Scientist: Our target is the N-terminal domain-containing protein of lysozyme inhibitor LprI from Methylobrevis pamukkalensis, and the binder is a nanobody. Residues are numbered sequentially along each chain.

Target sequence: MRRMILIAAALLAGPATAGELPRFDPKSHCTRLASLSGGYSEGLFGICFRSEQSDYDELKARWSGIAESIATHCQRVATMGGGGSYGLLKICIDSEIRERETNSGAEFKF

Starting nanobody: QVQLVESGGGLVQAGGSLRLSCAASGSISLMTYMGWYRQAPGKQRELVAAIFHGGPKYYADSVKGRFTLSRDNAKNTVYLQMNSLKPEDTAVYYCNVGAFGAYWGQGTQVTVSS

Computed backbone of the complex, before any changes:
């Protein structure tokens, strides 16, 4: 019997399979952002939370088509600061896809 | 490593304008959020305005209609245009960038005299 450890912290979450987008905690992420500098902002939380939802939906729709190496790399990037952010995950993935396309055409010139 | 440099502060009379800049340098290429905060003497730092990577902007009620955020992605720079300045806008203004965590600039002084 394989024990699946469900961990609240994204740093302890197991890697996502090719068919599953990792589960972060966007409420915790946006609460931290909204609480920067000693005051809680409902407006900042709301914009952050809706932005996270939009990024999650986009990633979910295309997740199975993302190369495993890019998905693995960007999951590490998106969780380096703690609980994870779908916004950071999406930006990382888009950047890595663009760089891979650039690199596939690159030639070293002696 | 990310370094943020704020500029554009100074002394201005009430009703005047200033434009703050926050330029990000170093290895950061992934910004989910850019915010301007301010701290007046004896007060807590407060959020002034913020922009998210997808374009949404937030303004504190006290500055709405007077301050405008804009972004130049090619220069990795965010601007805060401050119009119709009031003495209550006097503070040190800090930029803050969200990537893996929060990165803060050193601050730029804005002083609005009556």
């Amino acid at each position: 019997m394989r024990r699946m450890i469900l961990i609240a912290a994204a740093l302890l979450a197991g890697p996502a399979t090719a068919g599953e987008l990792p589960r972060f905690d966007p409420k915790s992420h946006c609460t931290r952002l909204a609480s920067l500098s000693g005051g809680y902002s409902e407006g900042l939380f709301g914009i952050c939370f809706r932005s996270e939802q939009s990024d999650y939906d986009e990633l979910k729709a295309r997740w199975s088509g993302i190369a495993e190496s890019i998905a693995t790399h960007c999951q590490r990037v998106a969780t380096m600061g703690g609980g994870g952010s779908y916004g950071l995950l999406k930006i990382c993935i888009d950047s890595e896809i663009r760089e891979r396309e650039t690199n596939s055409g690159a030639e070293f010139k002696f | 490593q990310v370094q943020l440099v704020e500029s554009g502060g100074g002394l201005v009379q009430a009703g005047g304008s200033l434009r703050l800049s926050c330029a990000a340098s170093g290895s950061i290429s992934l910004m989910t959020y850019m915010g301007w905060y301010r701290q007046a003497p004896g007060k807590q730092r407060e959020l002034v305005a913020a922009i998210f990577h997808g374009g949404p902007k937030y303004y504190a009620d006290s500055v709405k209609g007077r301050f405008t955020l804009s972004r130049d992605n090619a220069k990795n720079t965010v601007y805060l245009q401050m119009n119709s300045l009031k003495p209550e806008d006097t503070a040190v203004y800090y930029c803050n960038v969200g990537a893996f965590g929060a990165y803060w600039g050193q601050g730029t002084q804005v002083t609005v005299s009556s």

Scientist: How does the starting design sit?

Colleague: Everything here, poses and binding outcomes alike, is a computed prediction; nothing has been measured. In the model, CDR1 places Leu30 against the target's Ile91 and Cys92, Thr32 against Leu88 and Ile91, and Tyr33 against Leu33 and Leu44. In CDR2, Phe52 packs against the target's Leu33, Leu44, Ile47 and Cys48, His53 hydrogen-bonds to Asp55 and touches Ile91, and Tyr58 covers Gly43 and Ile47. CDR3 contributes Phe100, against Val77 and Met80. Framework residues Tyr37, Arg45 and Leu47 add contacts with Ser37 and Leu44. So the binder faces a largely greasy surface with some polar spots.

Scientist: The first candidate combines four swaps: leucine 30 to methionine, tyrosine 33 to tryptophan, phenylalanine 52 to leucine and proline 56 to glycine. What do they do to affinity for the target?

Colleague: They are predicted to lower it, so the parent stays. Leu30, Tyr33 and Phe52 all hold nonpolar target residues, while Pro56 only grazes Ile47. The model finds no reliable placement for the replacements. Losing the aromatic ring at 52 may hurt, but the four swaps can't be separated.

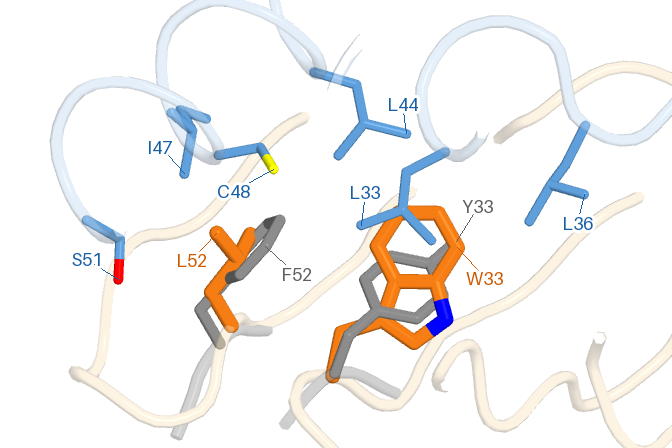
Phenylalanine 52 to leucine and tyrosine 33 to tryptophan, old side chains gray and new ones orange, with the target's Leu33, Leu36, Leu44, Ile47, Cys48 and Ser51 in blue. Each close-up shows one of several predicted models, with close polar atoms joined by dashes; the text counts only contacts that most of the models share.

Scientist: Next, one swap alone: phenylalanine 52 to glycine. Does it make a weaker binder of the target?

Colleague: Yes, much weaker by prediction, and the parent is kept. Phe52 packs against the target's Leu33, Leu44, Ile47 and Cys48. Glycine has no side chain to cover them, which probably accounts for the loss, though the variant's own pose is uncertain.

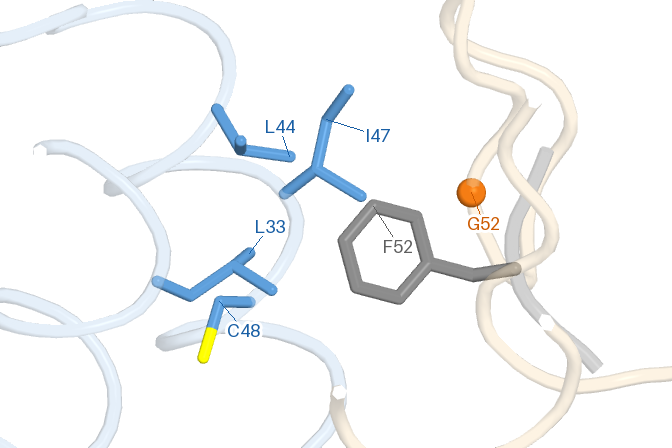
Phenylalanine 52 to glycine, near the target's Leu33, Leu44, Ile47 and Cys48.

Scientist: Now tyrosine 33 to asparagine, phenylalanine 52 to leucine, tyrosine 58 to isoleucine and asparagine 96 to glycine, together. Gain, loss or neutral?

Colleague: Loss, and a large one in the predictions; the parent is unchanged. Three of these positions lose an aromatic ring where the parent packs on Leu33, Leu44, Ile47, Cys48 and Gly43 of the target. Asn96, in CDR3, has only a marginal contact with Leu36. The lost aromatic surface is a likely contributor, but no single swap can be blamed, and the new contacts are unresolved.

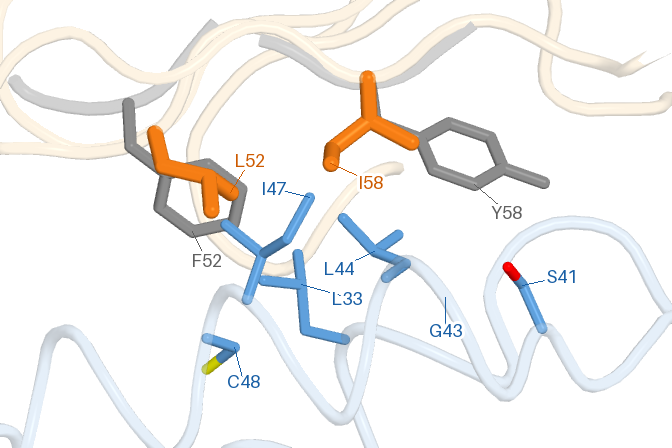
Phenylalanine 52 to leucine and tyrosine 58 to isoleucine, with the variant laid onto the earlier design's pose, near the target's Leu33, Ser41, Gly43, Leu44, Ile47 and Cys48.

Scientist: Take CDR1 on its own: leucine 30 to aspartate. Will the target be bound less tightly?

Colleague: Yes, less tightly, according to the model, so Leu30 stays. It sits against the target's Ile91 and Cys92. Aspartate brings a negative charge to that nonpolar patch, a plausible reason for the drop, although its placement isn't settled.

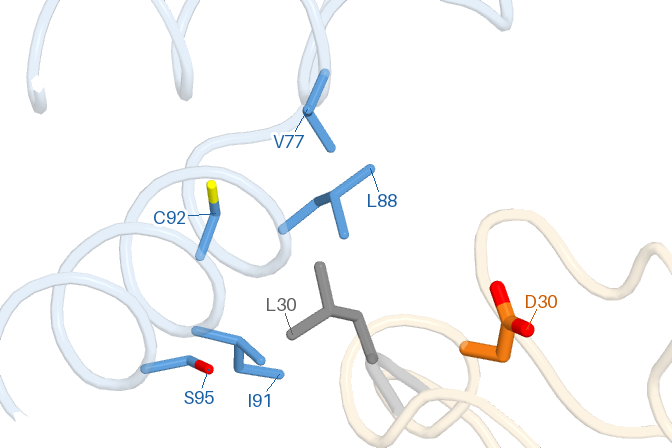
Leucine 30 to aspartate, near the target's Val77, Leu88, Ile91, Cys92 and Ser95.

Scientist: And leucine 30 to phenylalanine? Is that candidate a downgrade from the parent?

Colleague: No, essentially a lateral move in predicted binding, and the parent is retained. Leu30 touches Ile91 and Cys92; Phe30 instead packs against the target's Val77 and Leu88. One set of nonpolar contacts replaces another, which may be why little changes.

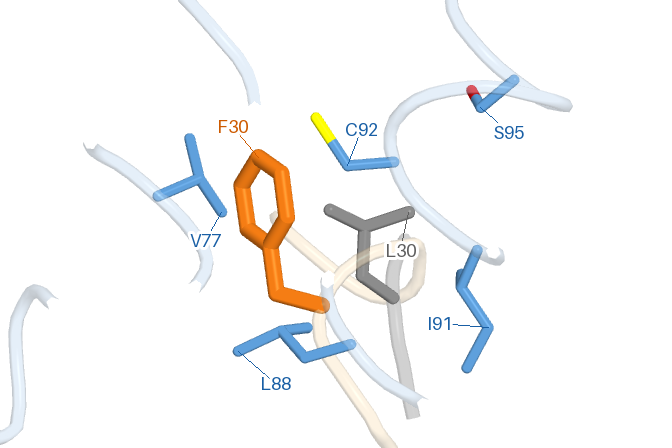
Leucine 30 to phenylalanine, near the target's Val77, Leu88, Ile91, Cys92 and Ser95.

Scientist: Moving to CDR2, what does histidine 53 to glutamine do to affinity?

Colleague: It lowers it, by prediction, and the parent keeps His53. That histidine hydrogen-bonds to the target's Asp55 and packs on Ile91. Glutamine is polar too, but it lacks the aromatic ring, and the model can't place it with confidence. Losing the ring's packing is one possible reason.

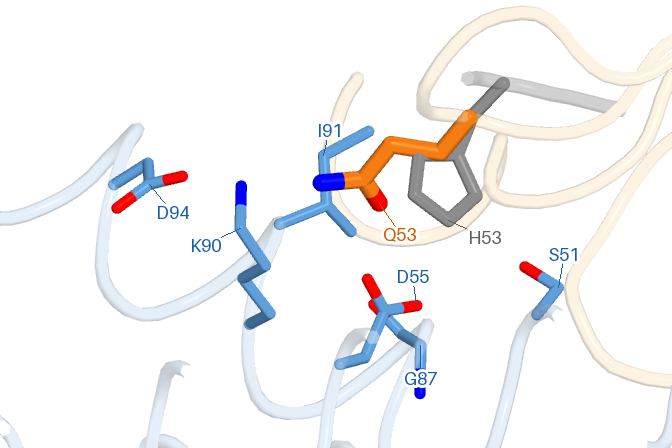
Histidine 53 to glutamine, near the target's Ser51, Asp55, Gly87, Lys90, Ile91 and Asp94.

Scientist: Histidine 53 to methionine, then. Is the result a weaker binder?

Colleague: Yes, weaker in the predictions; the parent stands. Methionine could suit a greasy neighbour such as Ile91, but its side chain can't replace histidine's hydrogen bond to the target's Asp55. That is a reasonable explanation, with the caveat that no dependable pose emerges.

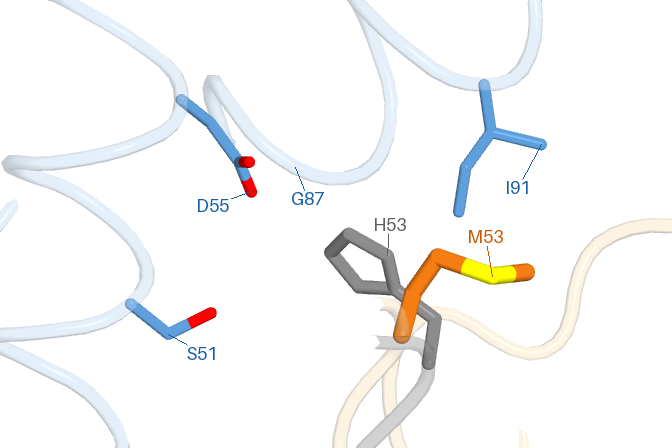
Histidine 53 to methionine, near the target's Ser51, Asp55, Gly87 and Ile91.

Scientist: Alanine 50 to lysine, at the start of CDR2: gain, loss or neutral?

Colleague: A predicted loss, so Ala50 remains. It makes only slight contact with the target's Leu44. Lysine is long and positively charged, probably a poor match for a nonpolar neighbour, but its position in the variant is unclear.

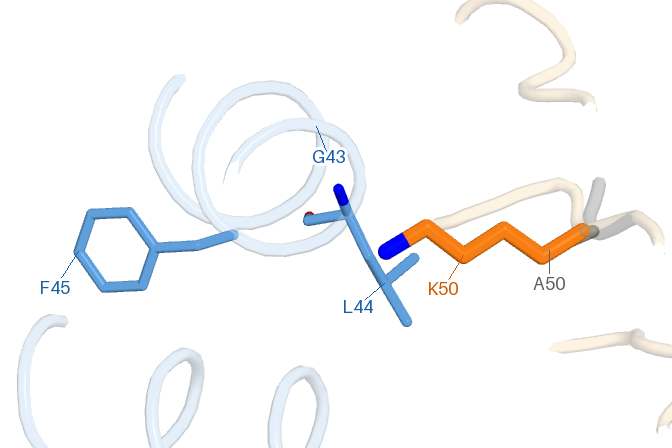
Alanine 50 to lysine, with the variant laid onto the earlier design's pose, near the target's Gly43, Leu44 and Phe45.

Scientist: The next candidate has glycine 54 to asparagine, proline 56 to tyrosine, tyrosine 58 to tryptophan and alanine 99 to valine. Will the target be bound less tightly?

Colleague: No, more tightly, the model predicts, and all four swaps carry forward into a new parent. Gly54 had no steady contact; Asn54 hydrogen-bonds to the target's Ser51, including its backbone, and to Asp55. Tyr56 packs on Ile47, Arg50 and Ser54, where Pro56 merely brushed Ile47. Trp58 keeps Tyr58's contacts with Gly43 and Ile47, while Val99 loses Ala99's faint touch on Leu88. The added CDR2 contacts plausibly help, but the credit can't be divided.

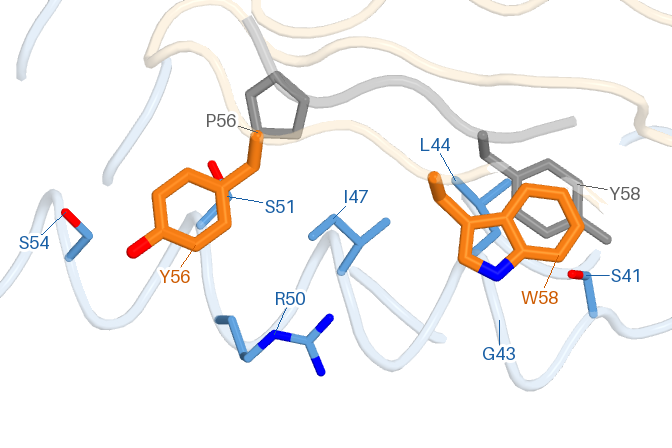
Tyrosine 58 to tryptophan and proline 56 to tyrosine, near the target's Ser41, Gly43, Leu44, Ile47, Arg50, Ser51 and Ser54.

Scientist: From that parent: tyrosine 33 to phenylalanine, asparagine 54 to isoleucine, tyrosine 56 to leucine and glycine 101 to asparagine. Is this a downgrade?

Colleague: Yes, a downgrade in predicted binding, and the parent holds. Phe33 keeps the target's Leu33 but loses Leu44. Ile54 still packs on Ser51 without the hydrogen bonds, and Leu56 keeps only Ile47. Position 101, in CDR3, has no steady contact either way. Trp58 gains a hydrogen bond to Ser41 and packing on Leu44, and Val99 gains Leu36, yet that doesn't compensate. Isoleucine's inability to hydrogen-bond through its side chain may matter, but the swaps came together.

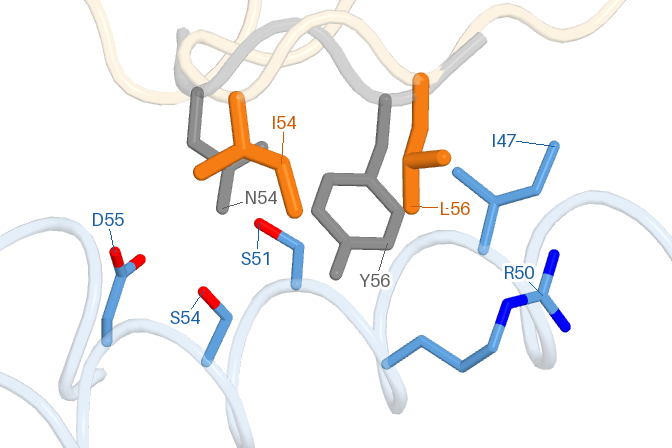
Tyrosine 56 to leucine and asparagine 54 to isoleucine, near the target's Ile47, Arg50, Ser51, Ser54 and Asp55.

Scientist: What do threonine 32 to methionine, histidine 53 to phenylalanine, asparagine 54 to tryptophan and lysine 57 to histidine do to affinity?

Colleague: Together they are predicted to lower it sharply; the parent is unchanged. In the parent, Thr32 packs on the target's Gly87, Leu88 and Ile91, His53 and Asn54 both hydrogen-bond to Asp55, and Lys57 only skims Ile47. Phenylalanine can't supply histidine's hydrogen bond, which may contribute. With no trustworthy pose, the shares stay unknown.

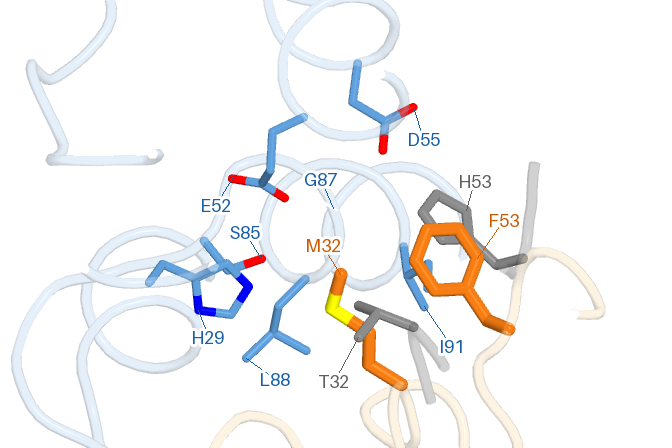
Threonine 32 to methionine and histidine 53 to phenylalanine, near the target's His29, Glu52, Asp55, Ser85, Gly87, Leu88 and Ile91.

Scientist: Another set: threonine 32 to phenylalanine, tyrosine 33 to glutamate, asparagine 54 to tyrosine and tryptophan 58 to serine. Is that a weaker binder?

Colleague: Yes, far weaker by prediction, so none is kept. Tyr33 packs on the target's Leu33 and Leu44, and Trp58 on Gly43 and Ile47; Thr32 and Asn54 have the contacts already described. Glutamate's charge beside two leucines is a likely problem, but it can't be isolated from the other swaps, and the new side chains have no firm placement.

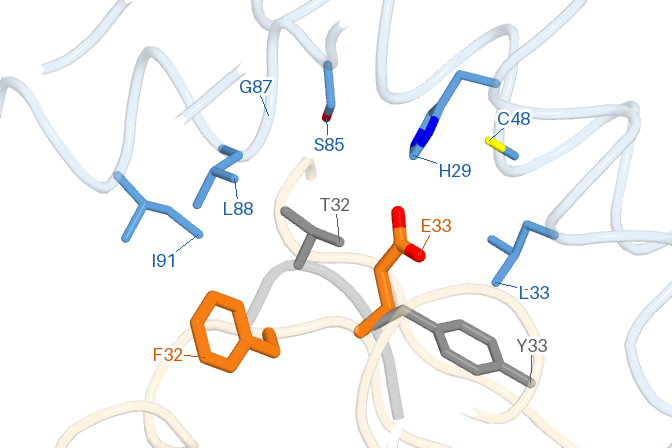
Threonine 32 to phenylalanine and tyrosine 33 to glutamate, with the variant laid onto the earlier design's pose, near the target's His29, Leu33, Cys48, Ser85, Gly87, Leu88 and Ile91.

Scientist: Back to a single swap, histidine 53 to tyrosine. Gain, loss or neutral?

Colleague: Loss, in the predictions, and His53 stays. Here the pose is readable: Tyr53 still packs on the target's Ile91 but loses Gly87 and the hydrogen bond to Asp55. Keeping an aromatic ring is apparently not enough without that polar contact.

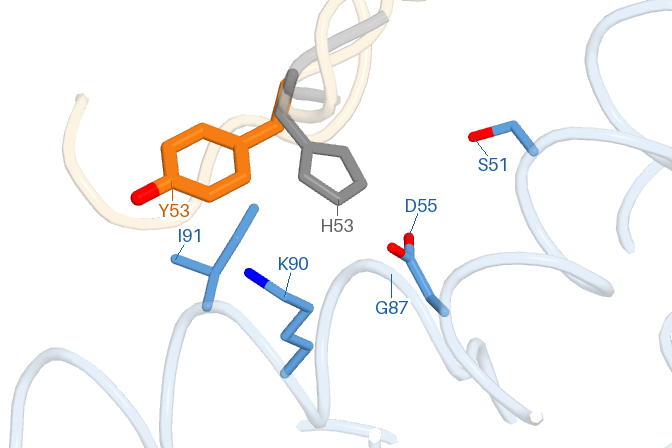
Histidine 53 to tyrosine, near the target's Ser51, Asp55, Gly87, Lys90 and Ile91.

Scientist: Threonine 32 to valine, alone. Will the target be bound less tightly?

Colleague: No, much more tightly, the model predicts, and Val32 joins the parent. It touches the same target residues as Thr32: Gly87, Leu88 and Ile91. Elsewhere, Ile28 gains Cys92, Ser29 gains Leu88, and Asn54 adds packing on Ser51. Valine is about threonine's size but less polar, which probably suits Leu88 and Ile91 better.

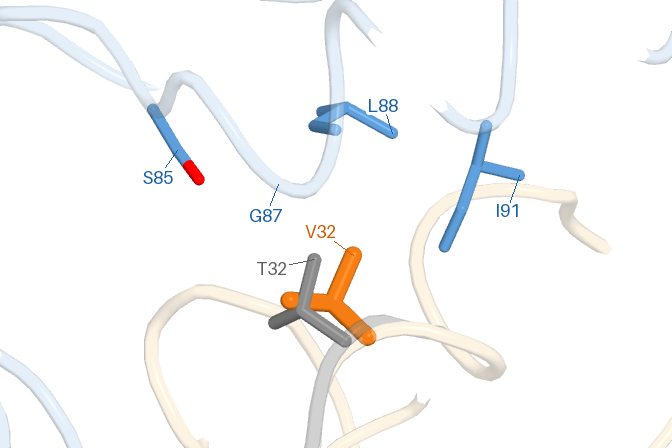
Threonine 32 to valine, near the target's Ser85, Gly87, Leu88 and Ile91.

Scientist: Is tyrosine 56 to phenylalanine a downgrade from this parent?

Colleague: No, roughly a sideways step in predicted binding, and Tyr56 is retained. Both side chains pack on the target's Arg50, Ser51 and Ser54, with Phe56 also reaching Ile47. The ring seems to matter more here than the hydroxyl.

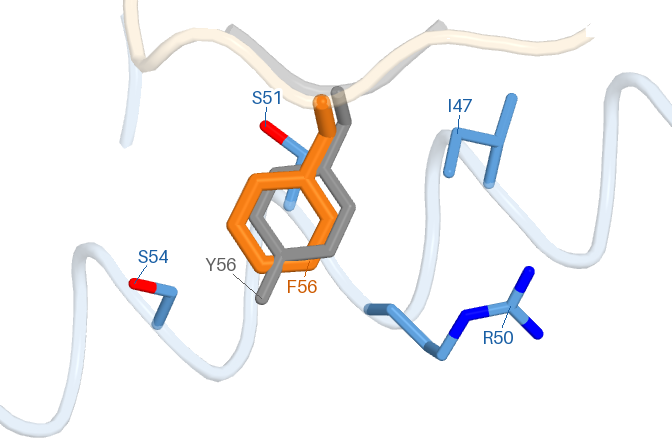
Tyrosine 56 to phenylalanine, near the target's Ile47, Arg50, Ser51 and Ser54.

Scientist: In CDR3, what does valine 99 to alanine do to affinity?

Colleague: It raises it, by prediction, so alanine returns to position 99 in a new parent. Both residues pack on the target's Leu88, but neighbouring Phe100 now gains Gly84, Ser85 and Leu88. The smaller side chain may leave more room for that phenylalanine.

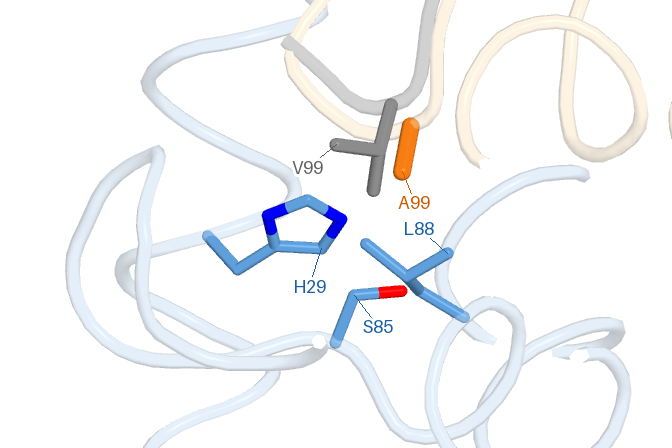
Valine 99 to alanine, near the target's His29, Ser85 and Leu88.

Scientist: Glycine 101 to serine, then. Does it weaken the binder?

Colleague: Yes, greatly, in the model's estimate; Gly101 stays. It lies close to the target's Leu33 and Leu36 with only marginal contact, and Ser101 has none that is steady. Contacts also vanish in CDR1 and CDR2: Ser29 with Leu88, Met31 with Ile91, and Asn54's packing on Ser51. Serine's extra bulk may be unwelcome, but the contacts don't fully explain so large a drop.

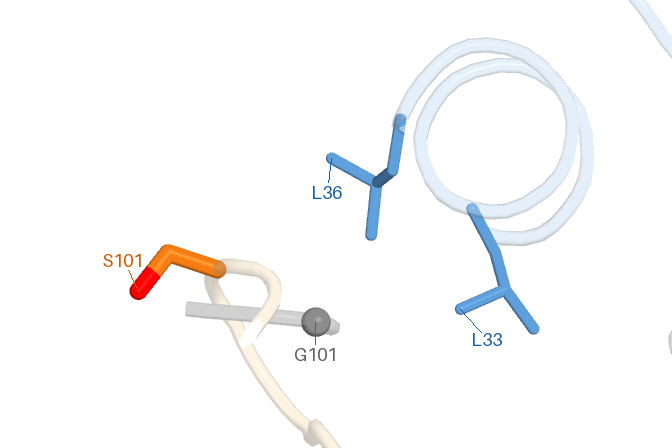
Glycine 101 to serine, near the target's Leu33 and Leu36.

Scientist: Isoleucine 28 to leucine, asparagine 54 to glycine, alanine 99 to valine and glycine 101 to aspartate, together: gain, loss or neutral?

Colleague: Loss, a large one by prediction, and the parent is kept. Ile28 packs on the target's Val77, Leu88, Ile91 and Cys92, but Leu28 holds nothing steadily. Gly54 gives up the hydrogen bonds to Ser51 and Asp55. Val99 keeps Leu88 and adds His29, while Phe100 loses His29. Asp101 makes no steady contact. Leu30 picks up Ile91 and Cys92, and Tyr37 gains Leu36, without rescuing the candidate. Glycine's lack of a hydrogen-bonding side chain may contribute, but the swaps can't be ranked.

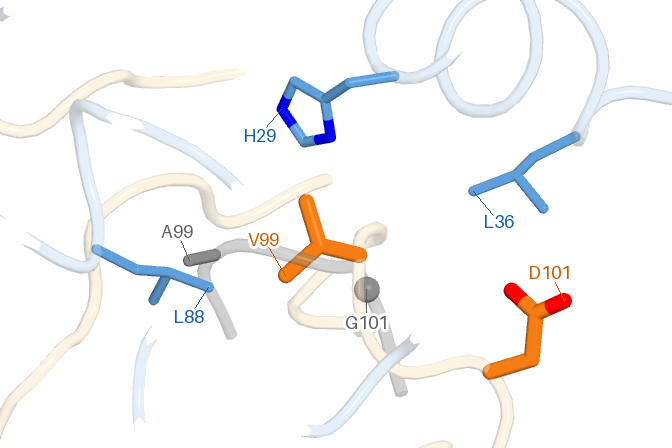
Alanine 99 to valine and glycine 101 to aspartate, with the old binder laid onto the new pose, near the target's His29, Leu36 and Leu88.

Scientist: So which design is the best overall?

Colleague: The parent with Val32, Asn54, Tyr56, Trp58 and the original Ala99, predicted to bind far more strongly than the start.

Best design: QVQLVESGGGLVQAGGSLRLSCAASGSISLMVYMGWYRQAPGKQRELVAAIFHNGYKWYADSVKGRFTLSRDNAKNTVYLQMNSLKPEDTAVYYCNVGAFGAYWGQGTQVTVSS

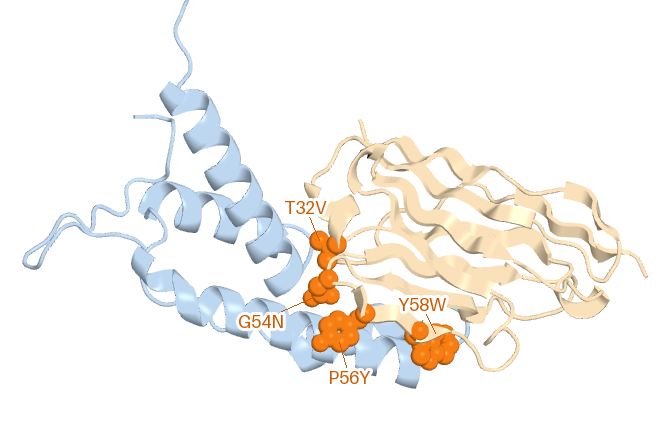
The whole final complex, target pale blue and binder pale orange, with the side chains that differ from the start as orange spheres.

Scientist: What does this target want from a binder?

Colleague: The predictions favor an aromatic, mostly nonpolar surface with a few well-placed polar groups. Phe52 is the clearest anchor, over the target's Leu33, Leu44, Ile47 and Cys48: removing its side chain alone is costly, and both sets containing leucine there also lose. Tyr33 is best left alone, though its replacements were only tried in company. Position 56 accepts tyrosine or phenylalanine about equally, and tryptophan at 58 belongs to the best design, without separate proof of its value.

Near the target's Leu88 and Ile91, position 32 favors compact, nonpolar valine; the sets with methionine or phenylalanine there do badly, for reasons that remain mixed. Position 30 tolerates leucine or phenylalanine but not aspartate's charge.

For polar contacts, keep His53, which pairs with the target's Asp55; every replacement tried loses, three of them as single swaps. Asn54 looks useful for its hydrogen bonds to Ser51 and Asp55, but it was always changed alongside other residues.

Finally, keep the tight spots small: alanine rather than valine at 99, glycine at 101, and no lysine at 50. Those are the choices the predictions favor; whether any of these designs really binds is still unknown.